# Interface chemistry of a nanobody series against a carboxymuconolactone decarboxylase

The starting design is a nanobody modelled against a largely helical surface of a bacterial carboxymuconolactone decarboxylase protein. All structures and outcomes here are computed, reflecting the predicted quality of each interface without support from experiment.

Target sequence: MNAERYERGARMLAAVDGVAGLEVVETLAKSFPDFARYVVEFPFGDIYTREGLGLRERELATVAALCALGNALSQLRVHVHAALHVGCKPGEVVEVVMQMAVYAGFPAALNGLSVVREVFAETGIQLPLD

Starting nanobody: EVQLVESGGGLVQPGRSLTLSCAASGSTISGKSMGWYRQAPGKQRELVAAIYRDTTAYADSVKGRFTISRDNAKNSIYLQMNSLRPEDTALYYCARVGLYGQKPGYWGQGTQVTVSS

Binder Ser33 in CDR1 hydrogen-bonds to target Glu23, which also forms a salt bridge with Arg96 of CDR3. In CDR2, Tyr52 and Thr55 rest against target Val19 and Leu22, while Tyr52 and Arg53 engage target Glu26. CDR3 residues Leu99, Tyr100 and Gly101 extend the interface across target Ala20, Val24, Val78 and His81. Each trial mutates the template, meaning the best nanobody so far.

## Trial 1: Arg53Glu + Gly98Asp

Arg53Glu + Gly98Asp gives a large predicted loss, and the binder cannot be placed reliably. Glutamate probably turns the salt bridge with target Glu26 into repulsion, although aspartate replacing a glycine near target Ala20 may also contribute.

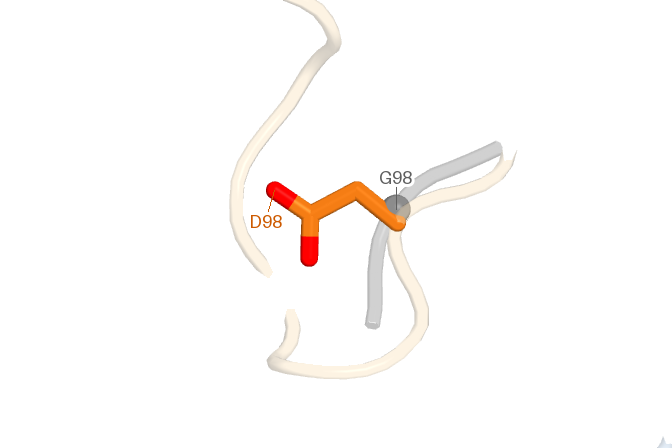
Gly98Asp on the template's pose, with old side chains gray, new ones orange and target residues blue in close-ups, though here no target residue is near enough to draw. Only one of the repeated predictions is pictured each time, with dashes for its possible hydrogen bonds; the discussion ignores those that don't recur across predictions.

## Trial 2: Tyr52Phe + Arg96Leu

Tyr52Phe + Arg96Leu is predicted to destabilize the complex severely, leaving no dependable pose. Phenylalanine lacks the hydroxyl that bonds to target Glu26, and leucine cannot form the salt bridge to target Glu23. Either could leave a carboxylate poorly compensated.

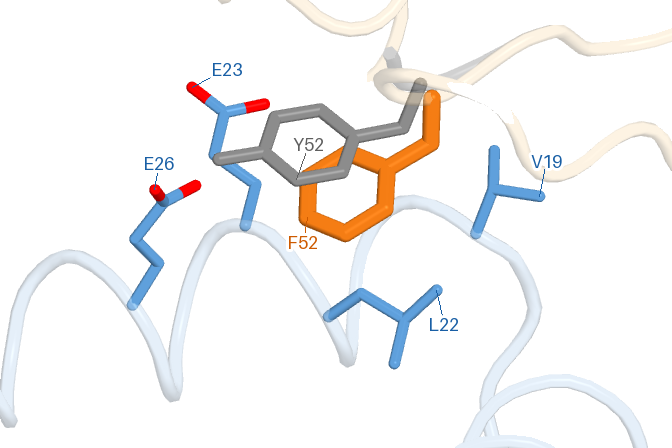
Tyr52Phe overlaid on the template's pose, with target Val19, Leu22, Glu23 and Glu26.

## Trial 3: Ser33Val + Ile51Leu

With Ser33Val + Ile51Leu, predicted affinity falls steeply and the binding mode becomes uncertain. Branched valine may crowd target Glu23, serine's hydrogen-bond partner. Binder Ile51 only grazes target Val19, but its mutation cannot be excluded as a cause.

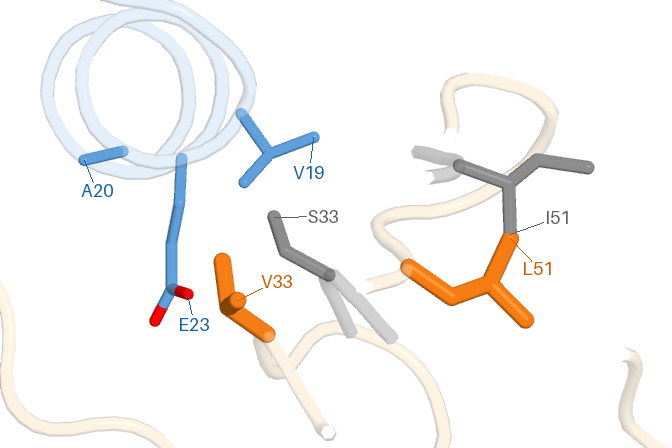
Ser33Val + Ile51Leu beside target Val19, Ala20 and Glu23.

## Trial 4: Arg53Glu + Gly101Pro

Arg53Glu + Gly101Pro comes out far behind in the prediction, without a credible placement. The charge reversal near target Glu26 recurs, while proline constrains a backbone that had bonded to target His81. Their effects cannot be separated.

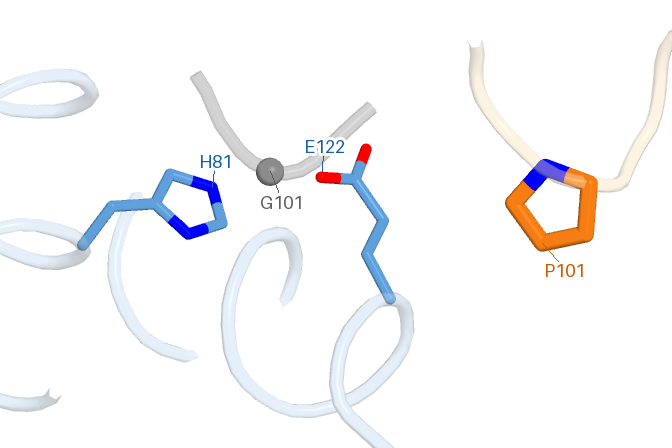
Gly101Pro overlaid on the template's pose, with target His81 and Glu122.

## Trial 5: Ser33Asp

Ser33Asp is expected to reduce affinity greatly. No trustworthy pose emerges, but replacing a hydrogen-bond donor with a carboxylate beside target Glu23 plausibly causes repulsion. The starting design remains the template.

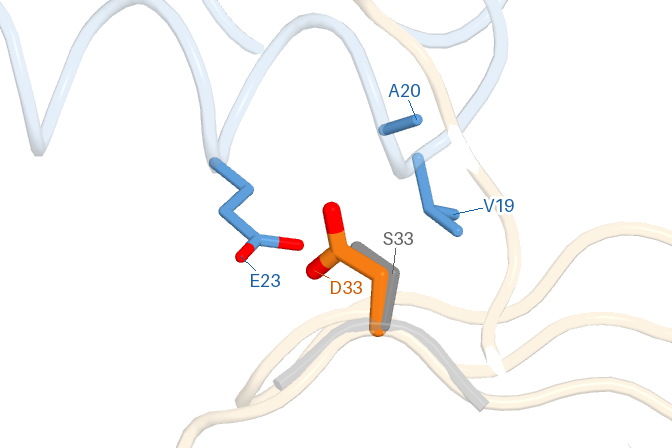
Ser33Asp overlaid on the template's pose, with target Val19, Ala20 and Glu23.

## Trial 6: Ala57Glu + Leu99Pro

Ala57Glu + Leu99Pro brings a predicted gain, and both mutations enter the template. Where alanine scarcely reached target Val19, glutamate lies against it and hydrogen-bonds to its backbone and to target His85. Proline trades leucine's contacts with target Ala20, Glu23 and Val24 for Val78. The new bonds, a stiffer CDR3 or both could be responsible.

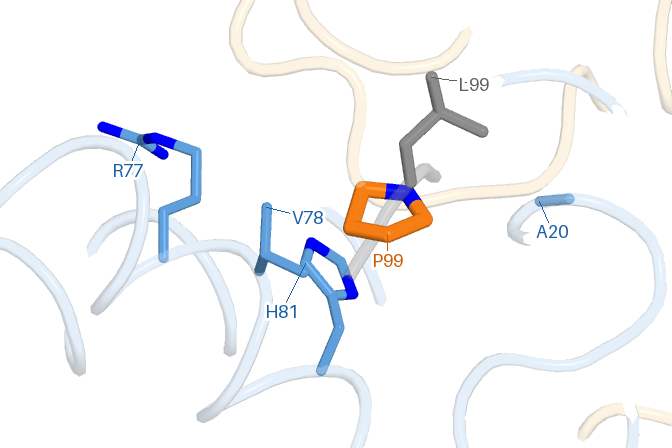
Leu99Pro, with the old binder laid onto the new pose, near target Ala20, Arg77, Val78 and His81.

## Trial 7: Arg96Lys + Gly101Ser

Arg96Lys + Gly101Ser leaves predicted affinity essentially unchanged and is not retained. Lysine preserves the salt bridge to target Glu23, suggesting that either positive side chain serves. Serine finds no lasting partner, while binder Gln102 gains contact with target Glu122.

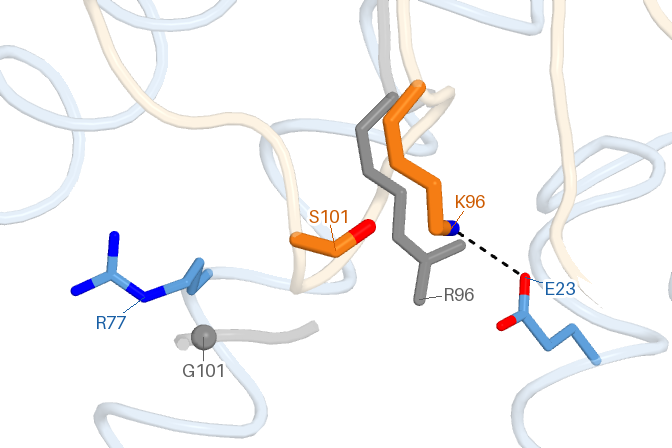
Arg96Lys + Gly101Ser with target Glu23 and Arg77.

## Trial 8: Ser33Ala

Ser33Ala is predicted to stabilize the complex and is carried forward. The side-chain hydrogen bond to target Glu23 disappears, but the backbone bond and the packing against target Ala20 persist, so small size seems to matter more than the hydroxyl. Elsewhere, binder Tyr100 gains contact with target Asp17 and a backbone bond to His81, while binder Gln44 leaves target Ile125.

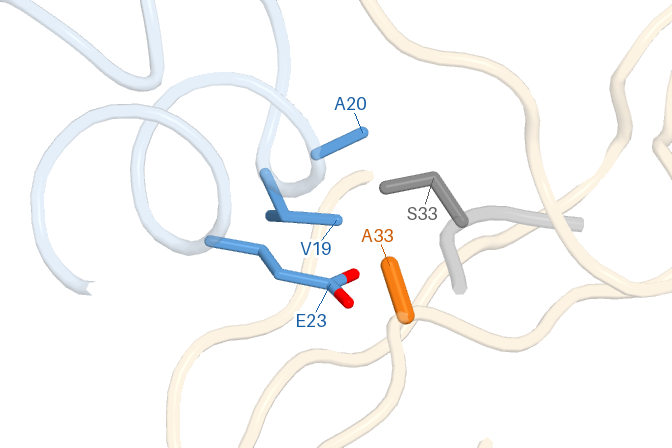
Ser33Ala beside target Val19, Ala20 and Glu23.

## Trial 9: Thr55Val + Gly101Glu

Thr55Val + Gly101Glu comes out about level in the prediction, so the template stands. Valine, similar to threonine in size, keeps the contacts with target Val19 and Leu22. Glutamate reaches target Val78, and gains and losses elsewhere may cancel.

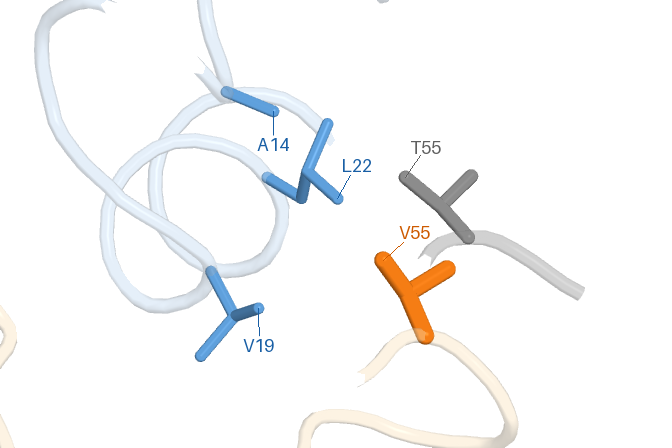
Thr55Val with target Ala14, Val19 and Leu22.

## Trial 10: Arg53His

Arg53His produces a predicted loss. Shorter and mostly uncharged, histidine hardly reaches target Glu26, and the missing salt bridge is the likely cost. Binder Tyr100 also loses contact with target Asp17.

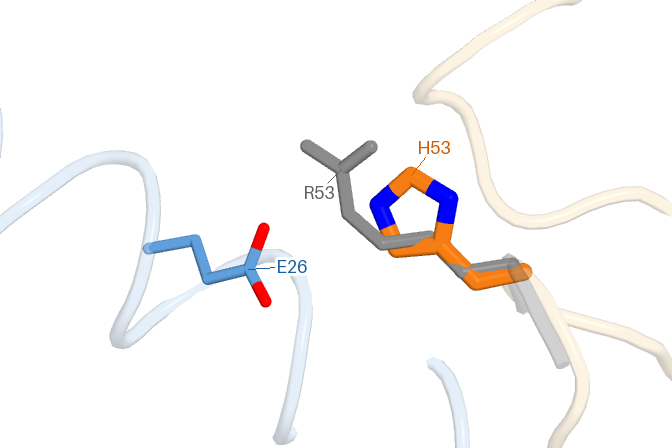
Arg53His beside target Glu26.

## Trial 11: Thr55Ile

With Thr55Ile, predicted affinity rises, and the variant becomes the template. Isoleucine keeps target Val19 and exchanges Leu22 for Ala10 and Arg11, suggesting that a larger hydrocarbon side chain covers this patch better. Binder Arg53 adds a salt bridge to target Glu7. Binder Pro99 and Tyr100 reach target Ala20 and Gly21, respectively, although the tyrosine loses its backbone bond to target His81.

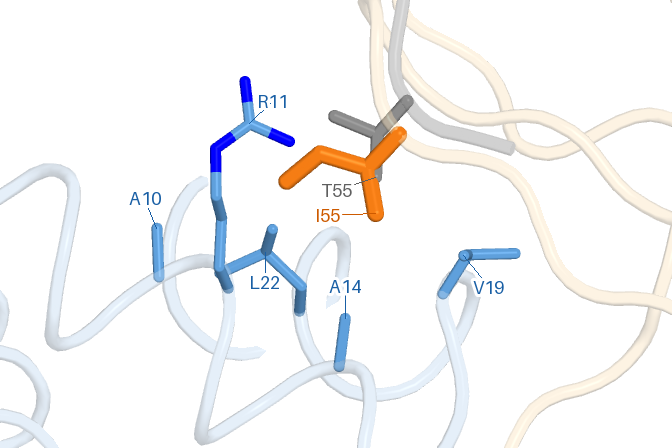
Thr55Ile among target Ala10, Arg11, Ala14, Val19 and Leu22.

## Trial 12: Val97Phe + Gly101Tyr

Val97Phe + Gly101Tyr is expected to reduce affinity sharply. The rings meet target Ala20 and Val78, respectively, but glycine's backbone bond to target His81 is lost and the pose shifts, perhaps to accommodate their bulk. CDR2 gives up its contacts with target Glu7, Ala10 and Arg11, which new packing apparently cannot offset.

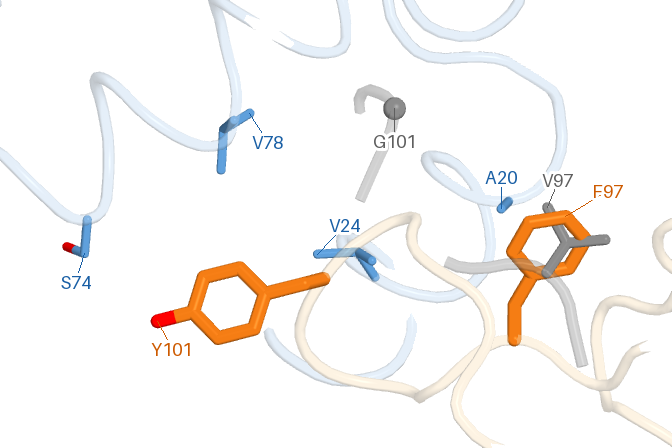
Val97Phe + Gly101Tyr, with the old binder laid onto the new pose, near target Ala20, Val24, Ser74 and Val78.

## Trial 13: Tyr100Trp

Tyr100Trp comes out behind in the prediction. Both rings touch target Asp17, Gly21, Val24, Val78 and His81, and the backbone bond to His81 merely passes from binder Gly101 to Trp100. The contacts do not explain the loss.

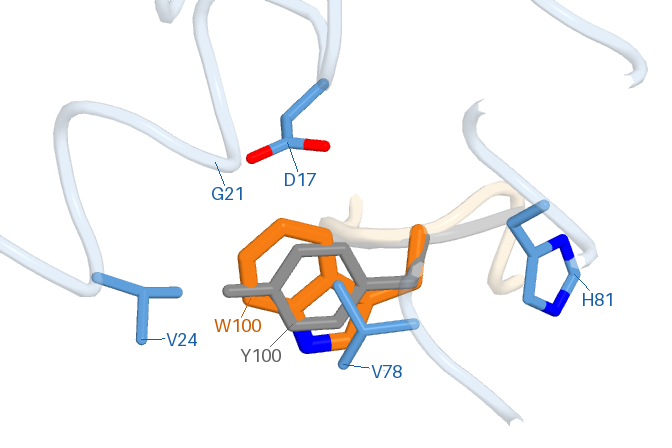
Tyr100Trp among target Asp17, Gly21, Val24, Val78 and His81.

## Trial 14: Glu57Asp + Pro99Leu

Glu57Asp + Pro99Leu incurs a large predicted loss. Aspartate, one methylene shorter, loses the hydrogen bonds to target Val19 and His85, and CDR2 also releases target Glu7, Ala10 and Arg11. Leucine keeps proline's contacts and adds target Val78. Insufficient reach is a plausible cause, but so is a more flexible CDR3.

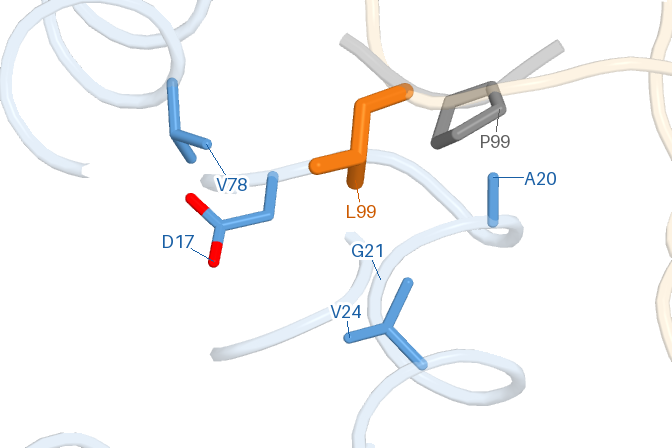
Pro99Leu with target Asp17, Ala20, Gly21, Val24 and Val78.

## Trial 15: Ile55Asp

Ile55Asp is predicted to destabilize the complex. Aspartate touches target Leu22 in place of Ala10, Arg11 and Val19, and binder Arg53 loses its bridge to target Glu7. The carboxylate forms no salt bridge with target Arg11 and probably suits this otherwise nonpolar patch poorly.

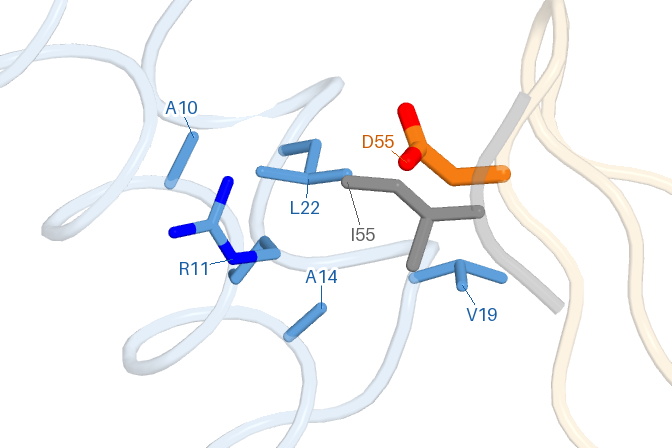
Ile55Asp among target Ala10, Arg11, Ala14, Val19 and Leu22.

## Trial 16: Ile55Leu

Ile55Leu is roughly neutral in the prediction, and isoleucine stays. Leucine retains target Arg11 but not Ala10 or Val19, suggesting that hydrophobic bulk matters more than the exact contacts.

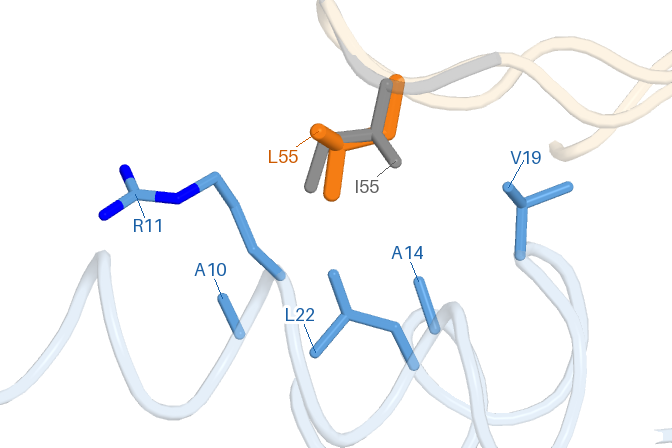
Ile55Leu among target Ala10, Arg11, Ala14, Val19 and Leu22.

## Ser33Ala + Thr55Ile + Ala57Glu + Leu99Pro

The best design of the series is the trial 11 variant, which carries these four mutations. It comes out far ahead of the start in the prediction, with a confidently modelled interface.

Final nanobody: EVQLVESGGGLVQPGRSLTLSCAASGSTISGKAMGWYRQAPGKQRELVAAIYRDITEYADSVKGRFTISRDNAKNSIYLQMNSLRPEDTALYYCARVGPYGQKPGYWGQGTQVTVSS

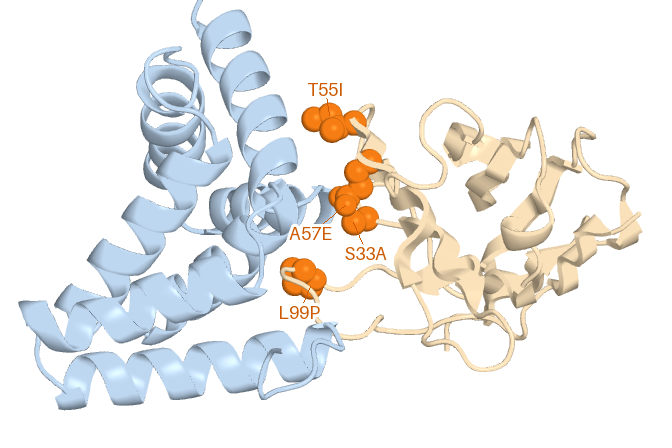
The final complex, with the target pale blue, the binder pale orange and side chains differing from the start as orange spheres.

The predictions favor a binder that meets the target's glutamates with positive charges and hydrogen-bond donors: arginine at binder position 53 for target Glu7 and Glu26, tyrosine at 52 for Glu26, and arginine or lysine at 96 for Glu23. Binder position 33 does best small and uncharged, preferably as alanine, while 55 favors isoleucine or leucine near target Arg11. Glutamate at binder position 57, reaching target Val19 and His85, is favored together with proline at 99, although neither is tested alone. Tyrosine at binder position 100 covers the surface around target Val24, Val78 and His81, and neighboring 101 accepts glycine, serine or glutamate.

In the binder, the predictions argue against aspartate at 33 or 55, histidine at 53 and tryptophan at 100. Paired mutations also caution, less specifically, against branching at 33, reversing the charge at 53, removing the polar groups at 52 and 96, shortening 57, placing proline at 101, and introducing aromatic rings at both 97 and 101.